# Antibody mutations against an ArsR-type helix-turn-helix protein

The target is an HTH arsR-type domain-containing protein from Actinomycetes.

Target sequence: MTLTRAERIELLQAVADPVRWAVLEELADTTKCVCDIRKRVPVPANLLSYHLKVLRDTGLVTATRRGRWIDYALADDARRLMHAALPGGPAEGPA

Starting antibody Fv, numbered sequentially along each chain: VH: DVQLKQSGPGLVQPSQSLSITCTVSGFSLTENDVHWVRQSPGKGLEWLGVIETFGDKEYNAAFISRLTISKDNSKSQVFFKMNSLQANDTGIYYCGRAQDPGIIDYWGQGTSVTVSS VL: DIQMTQTTSSLSASLGDRVTISCRASQDVYNLLNWYQQKPDGTVKLLIYYANKLQSGVPSRFSGSGSGTDYSLTISNLEQEDIATYFCQQNLSYPLTFGGGTKLEIK

Here is the predicted structure of the unmutated complex.
Amino acid sequence: MTLTRAERIELLQAVADPVRWAVLEELADTTKCVCDIRKRVPVPANLLSYHLKVLRDTGLVTATRRGRWIDYALADDARRLMHAALPGGPAEGPA
Amino acid sequence: DVQLKQSGPGLVQPSQSLSITCTVSGFSLTENDVHWVRQSPGKGLEWLGVIETFGDKEYNAAFISRLTISKDNSKSQVFFKMNSLQANDTGIYYCGRAQDPGIIDYWGQGTSVTVSS
Amino acid sequence: DIQMTQTTSSLSASLGDRVTISCRASQDVYNLLNWYQQKPDGTVKLLIYYANKLQSGVPSRFSGSGSGTDYSLTISNLEQEDIATYFCQQNLSYPLTFGGGTKLEIK
């Protein structure tokens, strides 16, 4: 899978927001539900839901339903994608 | 095909109760929130409350003492009851679906309610 | 509570015109701002969500813009069916709140 310039820009734009940056830090090493994310990222619930949607839509986080809860985690390749998005980085996967 | 169909008569005597049933199709009440909004000449569009996927509710503080929202997931019905109606409660009452919190992407046809003074 | 203000209560325009409807929030709503169309028969439809995202099935002549406290709905190439009242609404926090509406008439 190769990233287009537009996809790389979209990924960088997703990361370059203070709330989304803080969310990514909270998910760096652990899976968390919304309530646990909000303990360290204290924004209104609807705003956090919007930011989590942006991160999901770009492929940086995953969501898994667990009963009444939705658990969020970094996608398995999130760090690789973020590195690949940088200008001059390894944007191309196997050709 | 997402639809919300509202029932309920439009004429209410002062101090009586208003009951509206919102019957939904094309989506599940276990996966979608349902909001209630009214439109009146004096106050325009007012959000009244929401019943969420797991049954939790939020009410506008101005109405919380006289408003009850409930649902039956198996019948695909949401129930709205407001007590002690007065003339300024005259208006059009809507139910509406939300997938994202607070974004009402499909609306019912509206129930016109007149409270005689 | 967050107050939503649409200072223009009515507008008249000609078919084919480009129209912009403004909405101001009493505080930053972080693009959690939606636009609805209410037809004269009372039918309500979502047009734009999250400030600038077009709802499925809505013509591309509708667009949304803005940030912070100031938002706009733009209708390009007005058509007869665009006769309606347009409302902005914030979904940052409960209670959800709506602007007073802007009624659009075509000359």
């Amino acid at each position: 899978m190769t990233l287009t310039r537009a996809e790389r820009i979209e990924l960088l734009q997703a990361v370059a927001d203070p709330v989304r940056w803080a969310v990514l830090e909270e998910l760096a090493d652990t899976t968390k539900c919304v309530c646990d994310i909000r303990k360290r990222v204290p924004v209104p619930a609807n705003l956090l839901s919007y930011h989590l949607k942006v991160l999901r839509d770009t492929g940086l986080v995953t969501a898994t339903r667990r009963g009444r809860w939705i658990d969020y985690a970094l996608a398995d390749d999130a760090r690789r994608l973020m590195h690949a998005a940088l200008p001059g980085g390894p944007a191309e996967g196997p050709a | 095909d997402v639809q919300l169909k509202q029932s309920g008569p439009g004429l209410v005597q002062p101090s009586q109760s208003l009951s509206i049933t919102c019957t939904v199709s094309g989506f599940s009440l276990t996966e979608n929130d349902v909001h209630w909004v009214r439109q009146s000449p004096g106050k325009g569009l007012e959000w009244l409350g929401v019943i969420e996927t797991f049954g939790d509710k939020e009410y506008n503080a101005a109405f919380i003492s006289r408003l009850t929202i409930s649902k039956d997931n198996s019948k695909s019905q949401v129930f709205f009851k407001m007590n002690s109606l007065q003339a300024n409660d005259t208006g059009i009452y809507y139910c509406g679906r939300a997938q994202d919190p607070g974004i009402i992407d499909y609306w019912g046809q509206g129930t016109s309610v007149t409270v005689s003074s | 509570d967050i107050q939503m203000t649409q200072t223009t209560s009515s507008l008249s325009a000609s078919l084919g015109d480009r129209v912009t409807i403004s909405c101001r929030a009493s505080q930053d709503v972080y693009n959690l701002l939606n636009w609805y169309q209410q037809k004269p028969d009372g039918t309500v439809k979502l047009l734009i969500y999250y400030a600038n995202k077009l709802q499925s099935g809505v013509p591309s002549r509708f667009s949304g813009s803005g940030s912070g406290t100031d938002y706009s709905l733009t209708i390009s190439n007005l058509e007869q069916e665009d006769i309606a009242t347009y409302f902005c609404q914030q979904n940052l926090s409960y209670p959800l709140t709506f602007g007073g509406g802007t009624k659009l008439e075509i000359k």

All structures and binding outcomes here are computed predictions, untested by experiment.

## CDR-H3 and the surrounding loops

Trial 1. With the starting design as the template, what does heavy D105E do?

Result: Computed binding is about the same. Neither Asp nor the longer Glu keeps a contact with the target from this CDR-H3 position, and the charge is unchanged. The template stays.

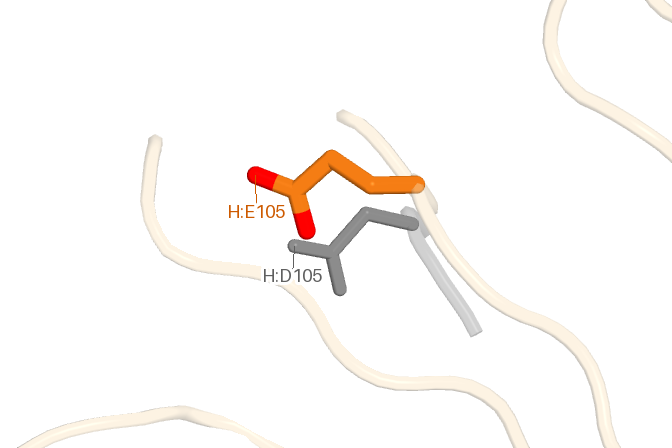
Heavy D105E has no target residue near enough to draw; close-ups show old side chains in gray, new ones in orange and target residues in blue. In every panel, a dashed line is a polar contact in that particular model; the discussion ignores those that don't recur across predictions.

Trial 2. How does heavy F54Y with light Y30F+L32A+S93K fare?

Result: Computed binding goes down sharply, and the model cannot place the antibody reliably. In the template, heavy Phe54 lies against target Arg68, light Tyr30 against target Leu47, and light Leu32 against target Asn46, Leu47 and Tyr50; light Ser93 has no lasting contact. Shrinking Leu32 to Ala could leave a gap, but no mutation is isolated.

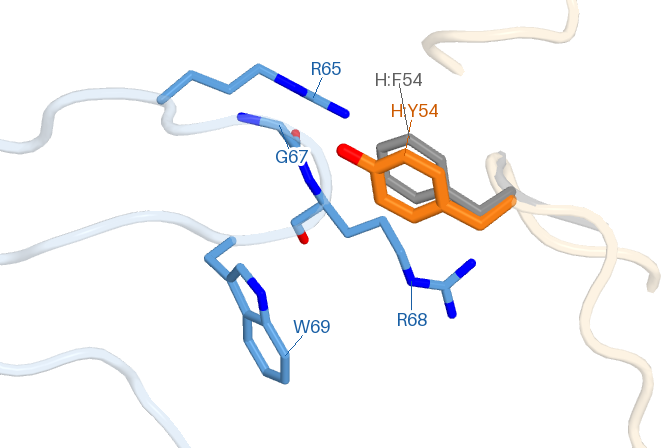
Heavy F54Y is overlaid on the template's pose beside target Arg65, Gly67, Arg68 and Trp69.

Trial 3. What about heavy F54L with light Y30N+L32I?

Result: Again computed binding goes far down, with no dependable pose. Aromatic rings leave CDR-H2 and CDR-L1, while Ile branches closer to the backbone than Leu. Any of these could spoil the fit against target Arg68 or the helix bearing Leu47.

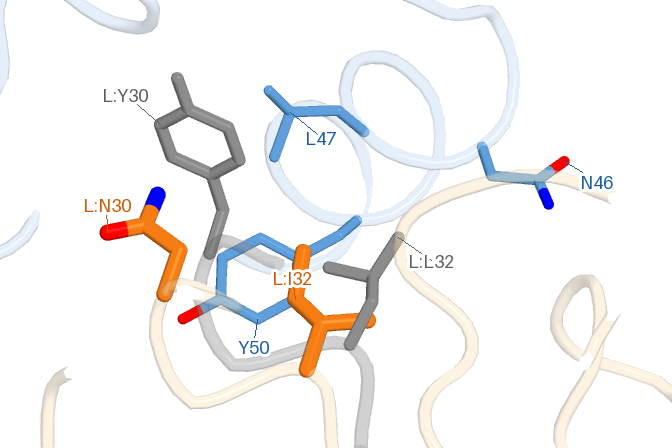
Light L32I+Y30N is shown with target Asn46, Leu47 and Tyr50.

Trial 4. What follows from heavy D100L, in CDR-H3?

Result: Computed binding goes up, and this becomes the template. Asp100 only grazes target Lys53, whereas Leu100 packs against it. Lysine has a long hydrocarbon stem beneath its charged tip, and covering that stem apparently pays better here than offering an opposite charge.

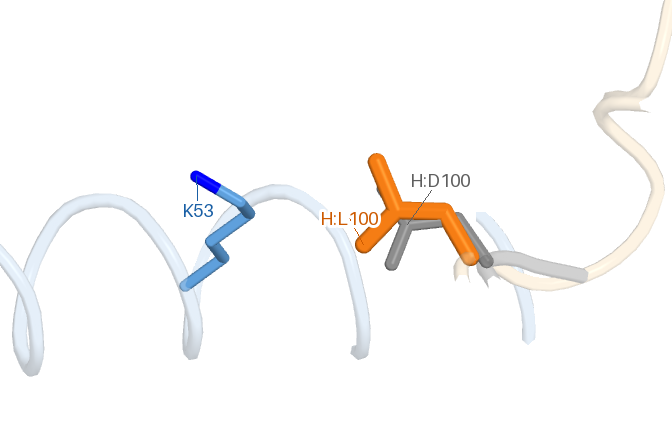
Heavy D100L is shown with target Lys53.

Trial 5. How does heavy L100I with light Y30D+Y50V+L92Y compare?

Result: Computed binding goes down steeply and the pose shifts. Heavy Ile100 keeps target Lys53 and adds target Tyr50, which light Val50 also touches. However, light residue 30 moves from target Leu47 to Pro44, and light Tyr92 only brushes the Pro44 that Leu92 packed against. Heavy Phe54 loses target Gly67, and light Leu32 loses target Tyr50. Poorer light-chain packing may outweigh anything Ile100 offers.

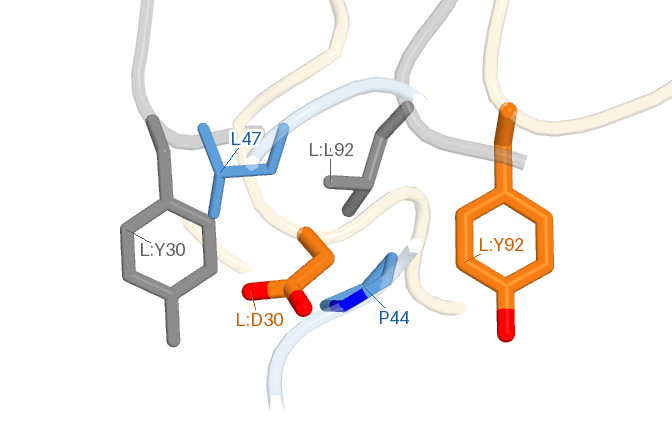
Light L92Y+Y30D is shown with target Pro44 and Leu47.

## CDR-H2, CDR-H1 and their neighbors

Trial 6. What is the effect of heavy T53Q, in CDR-H2?

Result: Computed binding holds level, so the template is kept. Thr53 has no persistent contact, and the longer Gln just reaches Arg65 and Ile70 on the target's strands. Heavy Phe54 gains a backbone hydrogen bond to target Arg68 but loses Gly67, perhaps an even trade.

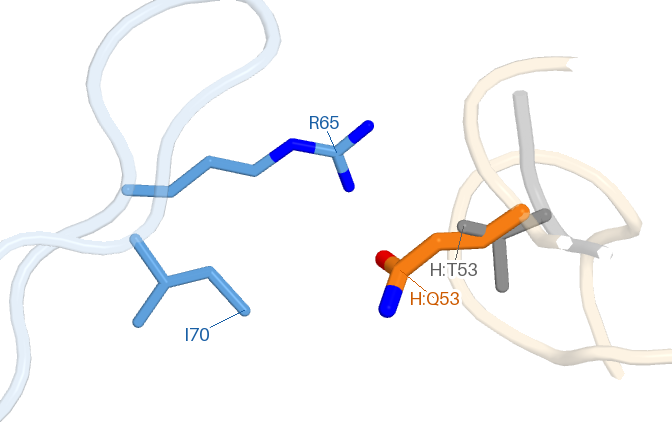
Heavy T53Q is shown with target Arg65 and Ile70.

Trial 7. What happens with heavy E31K and light Y30F+L32M+L92H?

Result: A large drop in computed binding leaves the pose uncertain. Heavy Glu31 skims target Arg65, so Lys could bring like charges together. The light mutations also alter side chains covering target Pro44, Asn46, Leu47 and Tyr50, and the two explanations cannot be separated.

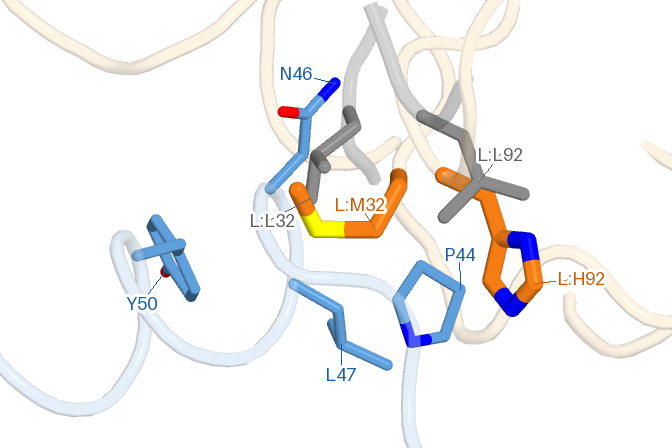
Light L32M+L92H is shown with target Pro44, Asn46, Leu47 and Tyr50.

Trial 8. And heavy F54I with light Y30R+Y50F+L92V?

Result: Computed binding goes down heavily, and no credible pose emerges. Heavy Phe54 had covered target Gly67 and Arg68, while the light residues covered target Leu47, Tyr50 and Pro44. Even conservative substitutions change shape, and these disturb both chains' footholds at once.

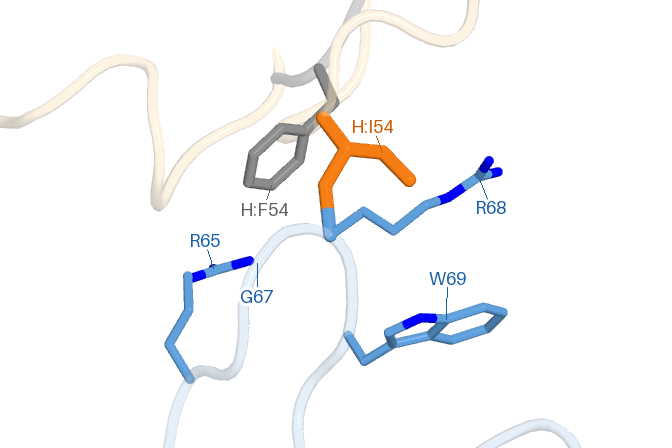
Heavy F54I is shown with target Arg65, Gly67, Arg68 and Trp69.

Trial 9. What does heavy L100W do alone?

Result: It sends computed binding far down, and the antibody has no settled placement. Leu100 fits against target Lys53, but the large, rigid indole probably cannot. Side-chain size seems to matter here as well as hydrophobicity.

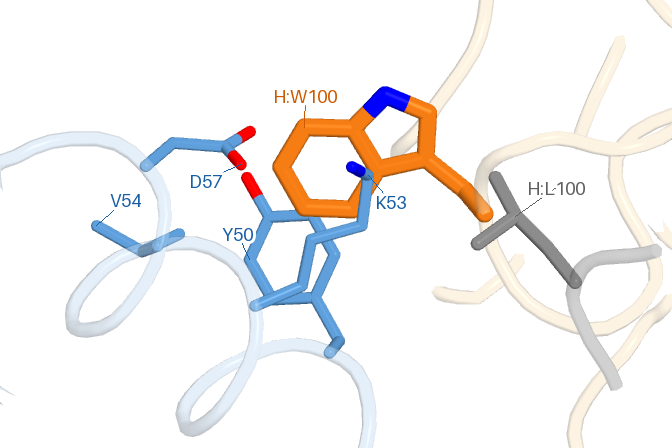
Heavy L100W is shown with target Tyr50, Lys53, Val54 and Asp57.

Trial 10. How does heavy T30I, in CDR-H1, fare?

Result: Computed binding hardly moves, and the template stands. Thr30 brushes target Arg65, while Ile30 makes no steady contact. So faint a touch seems to cost little when lost.

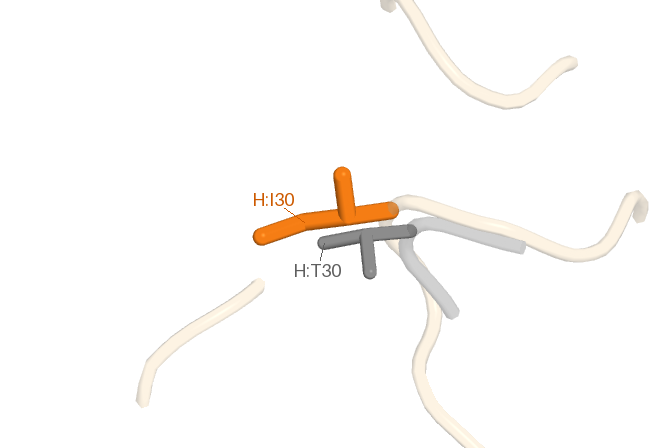
Heavy T30I is shown with no target residue close enough to draw.

Trial 11. What comes of heavy T30I+T53Q+I103E together?

Result: Computed binding goes up, giving a new template. The Ile30 backbone and Gln53 now both hydrogen-bond to target Arg65. Heavy Phe54 gains target Ile70 and a backbone hydrogen bond to Arg68, and heavy Leu100 gains target Ser49. Phe54 gives up target Gly67, and light Leu32 gives up target Tyr50.

T30I and T53Q were each neutral alone, so they may cooperate around Arg65. Alternatively, I103E may help indirectly, although neither Ile nor Glu holds a target contact at that CDR-H3 position. It is never tested alone, so the credit belongs to the set.

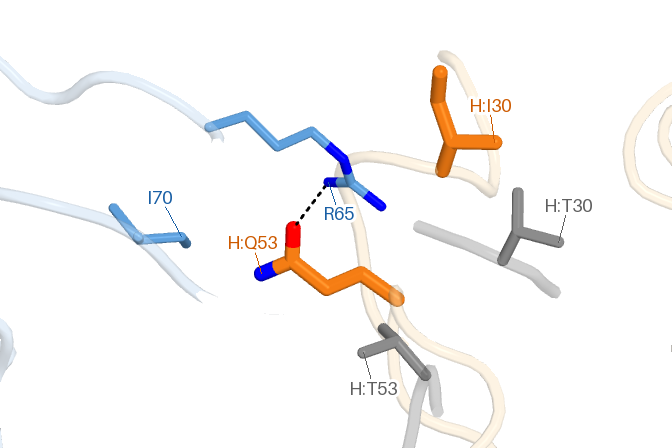
Heavy T30I+T53Q is shown with target Arg65 and Ile70.

## CDR-L2 and the heavy-chain loops

Trial 12. What does light Y50R do?

Result: Computed binding goes down a long way. Light Tyr50 rests on target Leu47 and Tyr50, while Arg keeps only the latter. Elsewhere, heavy Gln53 loses its hydrogen bond to target Arg65, heavy Leu100 loses target Ser49, and light Tyr30 loses target Pro44. A flexible, charged side chain seems a poor substitute for a ring that helps seat the whole antibody.

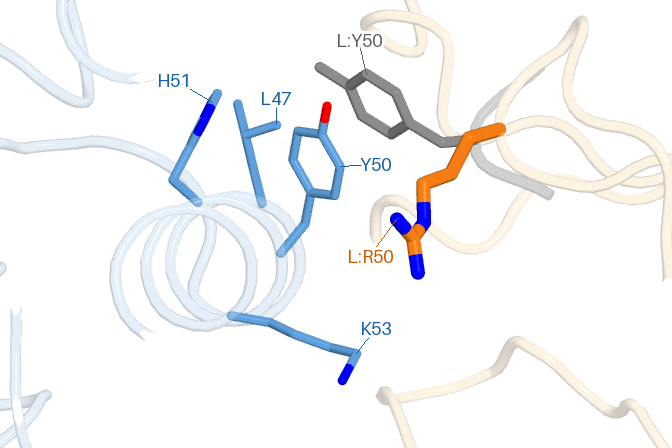
Light Y50R is shown with target Leu47, Tyr50, His51 and Lys53.

Trial 13. How does heavy F54L with light Y30K+L32K+Y50R compare?

Result: Computed binding goes far down, without a trustworthy pose. Y50R is already costly alone. The lysines put further charge where the template covers target Pro44, Asn46 and Leu47, and F54L removes the ring lying on target Arg65, Arg68 and Ile70.

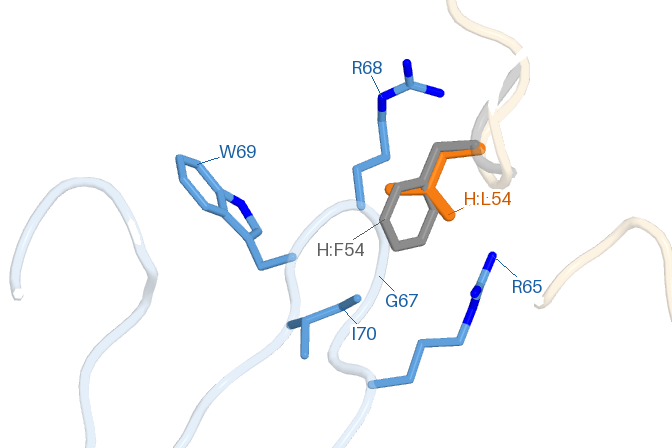
Heavy F54L is overlaid on the template's pose beside target Arg65, Gly67, Arg68, Trp69 and Ile70.

Trial 14. What about heavy I30T+Q53T+Q99E+L100D?

Result: Computed binding goes down markedly. The restored threonines only graze target Arg65, losing the hydrogen bonds. Asp100 keeps target Lys53 but loses Ser49 and Tyr50, and Glu99, like Gln99, makes no stable contact. Heavy Phe54 loses target Ile70 and its hydrogen bond to Arg68, and light Tyr30 loses target Pro44. Added negative charge apparently cannot replace the packing and hydrogen bonds, consistent with trials 4 and 11.

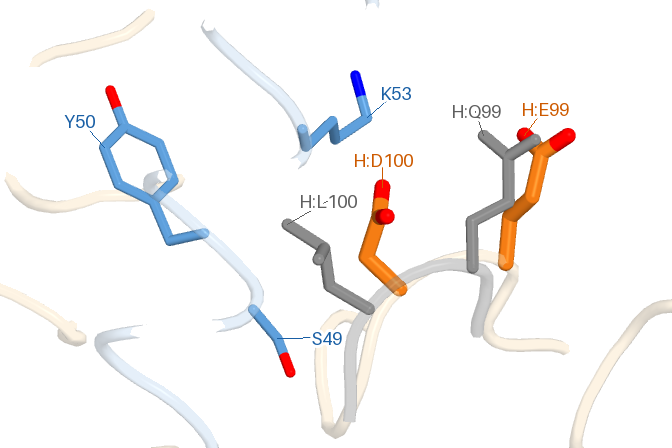
Heavy L100D+Q99E is shown with target Ser49, Tyr50 and Lys53.

Trial 15. What follows from heavy F54R+D56S with light Y50R?

Result: Computed binding goes down sharply and the pose is unresolved. D56S removes the acid that forms a salt bridge with target Arg68, while F54R puts positive charge where Phe met target Arg65 and Arg68. Repulsion is plausible, though Y50R alone could explain the drop.

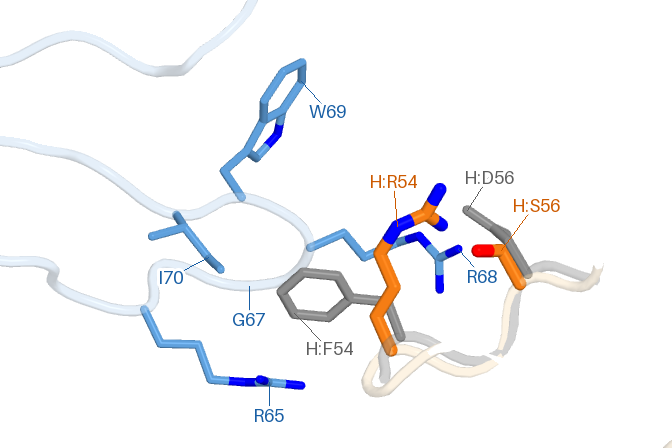
Heavy F54R+D56S is overlaid on the template's pose beside target Arg65, Gly67, Arg68, Trp69 and Ile70.

## The rim and center of the interface

Trial 16. What is the effect of heavy E31S with light Y49N+S93N+L96A?

Result: Up goes computed binding, and this becomes the template. Heavy residue 31 still skims target Arg65, and light residue 93 still skims target Asn46. Light Asn49, in the framework, now brushes target Tyr50, while light residue 96 remains without steady contact. Heavy Gln99 newly packs against target Lys53. The loops may settle differently, but these modest changes do not clearly explain the gain or single out a mutation.

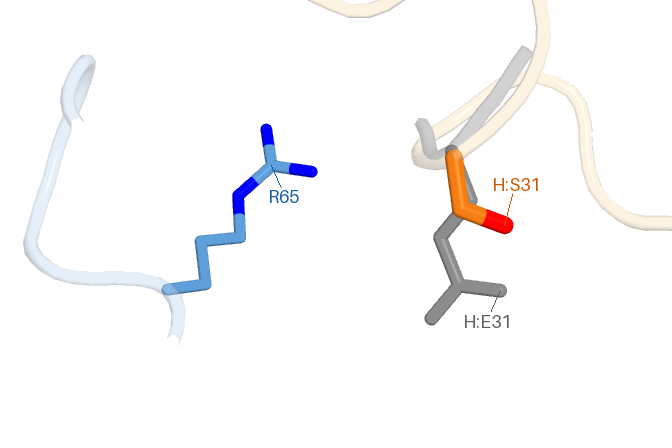
Heavy E31S is shown with target Arg65.

Trial 17. How does heavy F54M with light Y30F+Y50E+L92G fare?

Result: Computed binding goes far down, with no reliable placement. Met lacks the flat face that heavy Phe54 presents to the target's arginines, and Glu brings charge to where light Tyr50 covers target Leu47 and Tyr50. Gly removes the side chain on target Pro44 and may loosen a backbone that hydrogen-bonds to target Asn46. The share due to each, or to Y30F, is unknown.

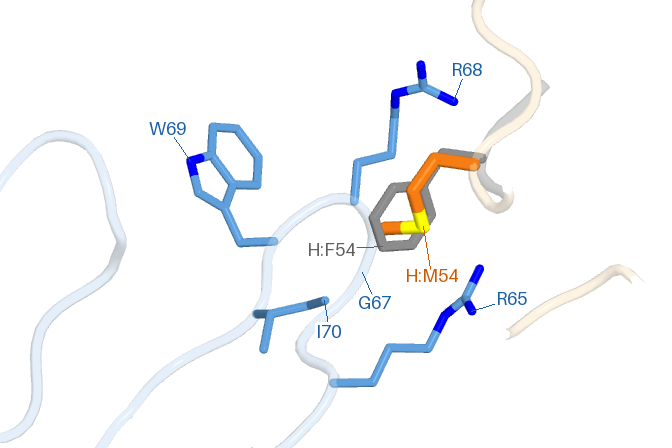
Heavy F54M is overlaid on the template's pose beside target Arg65, Gly67, Arg68, Trp69 and Ile70.

Trial 18. What happens with heavy F54L+D56F and light L32I?

Result: Computed binding goes down substantially. Heavy Leu54 keeps target Arg65 and Ile70 but loses both packing and the backbone hydrogen bond at Arg68. Heavy Phe56 lies against Arg68 in place of the salt bridge. Light Ile32 keeps target Leu47 but loses Asn46. Nonpolar contact alone seems insufficient at Arg68, though the light mutation may contribute.

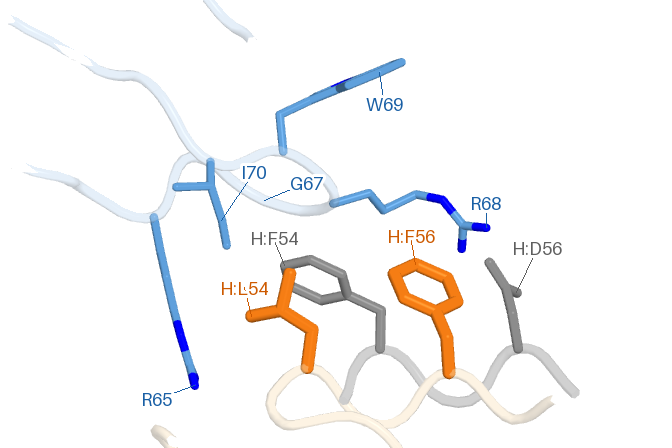
Heavy F54L+D56F is shown with target Arg65, Gly67, Arg68, Trp69 and Ile70.

## The whole interface

The best design comes from trial 16 and carries heavy T30I+E31S+T53Q+D100L+I103E with light Y49N+S93N+L96A. Its computed binding is far above the start's, and its interface is predicted with confidence.

Final sequence: VH: DVQLKQSGPGLVQPSQSLSITCTVSGFSLISNDVHWVRQSPGKGLEWLGVIEQFGDKEYNAAFISRLTISKDNSKSQVFFKMNSLQANDTGIYYCGRAQLPGEIDYWGQGTSVTVSS VL: DIQMTQTTSSLSASLGDRVTISCRASQDVYNLLNWYQQKPDGTVKLLINYANKLQSGVPSRFSGSGSGTDYSLTISNLEQEDIATYFCQQNLNYPATFGGGTKLEIK

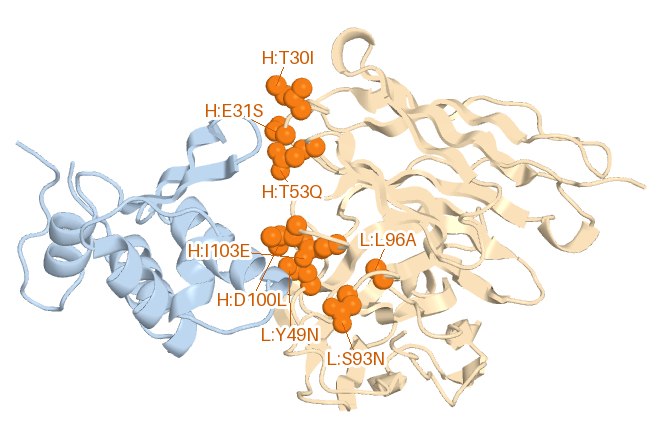
The final complex shows the target in pale blue, the binder in pale orange and side chains that differ from the start as orange spheres.

Along the target's helix and adjoining Pro44, the predictions favor close-fitting nonpolar and aromatic side chains. Light Tyr30 covers target Pro44 and Leu47, light Tyr50 covers target Leu47 and Tyr50, and light Leu92 meets target Pro44. Target Asn46 takes packing from light Leu32 and heavy Pro101, plus backbone hydrogen bonds from light Asn91 and Leu92. Target Ser49, Tyr50 and Lys53 suit a medium-sized hydrophobic residue, heavy Leu100, with heavy Gln99 also against Lys53.

At the target's strands and their loop, the predictions favor a ring with polar partners: heavy Phe54 across Arg65, Arg68 and Ile70, heavy Asp56 paired with Arg68, and the heavy Ile30 backbone hydrogen-bonded to Arg65.

The clearest things to avoid are Trp or Asp at heavy 100 and Arg at light 50. Every variant replacing heavy Phe54 or light Tyr30, Leu32 or Leu92 also has much lower computed binding, but always with other mutations present, so keeping those residues is prudent rather than individually proven.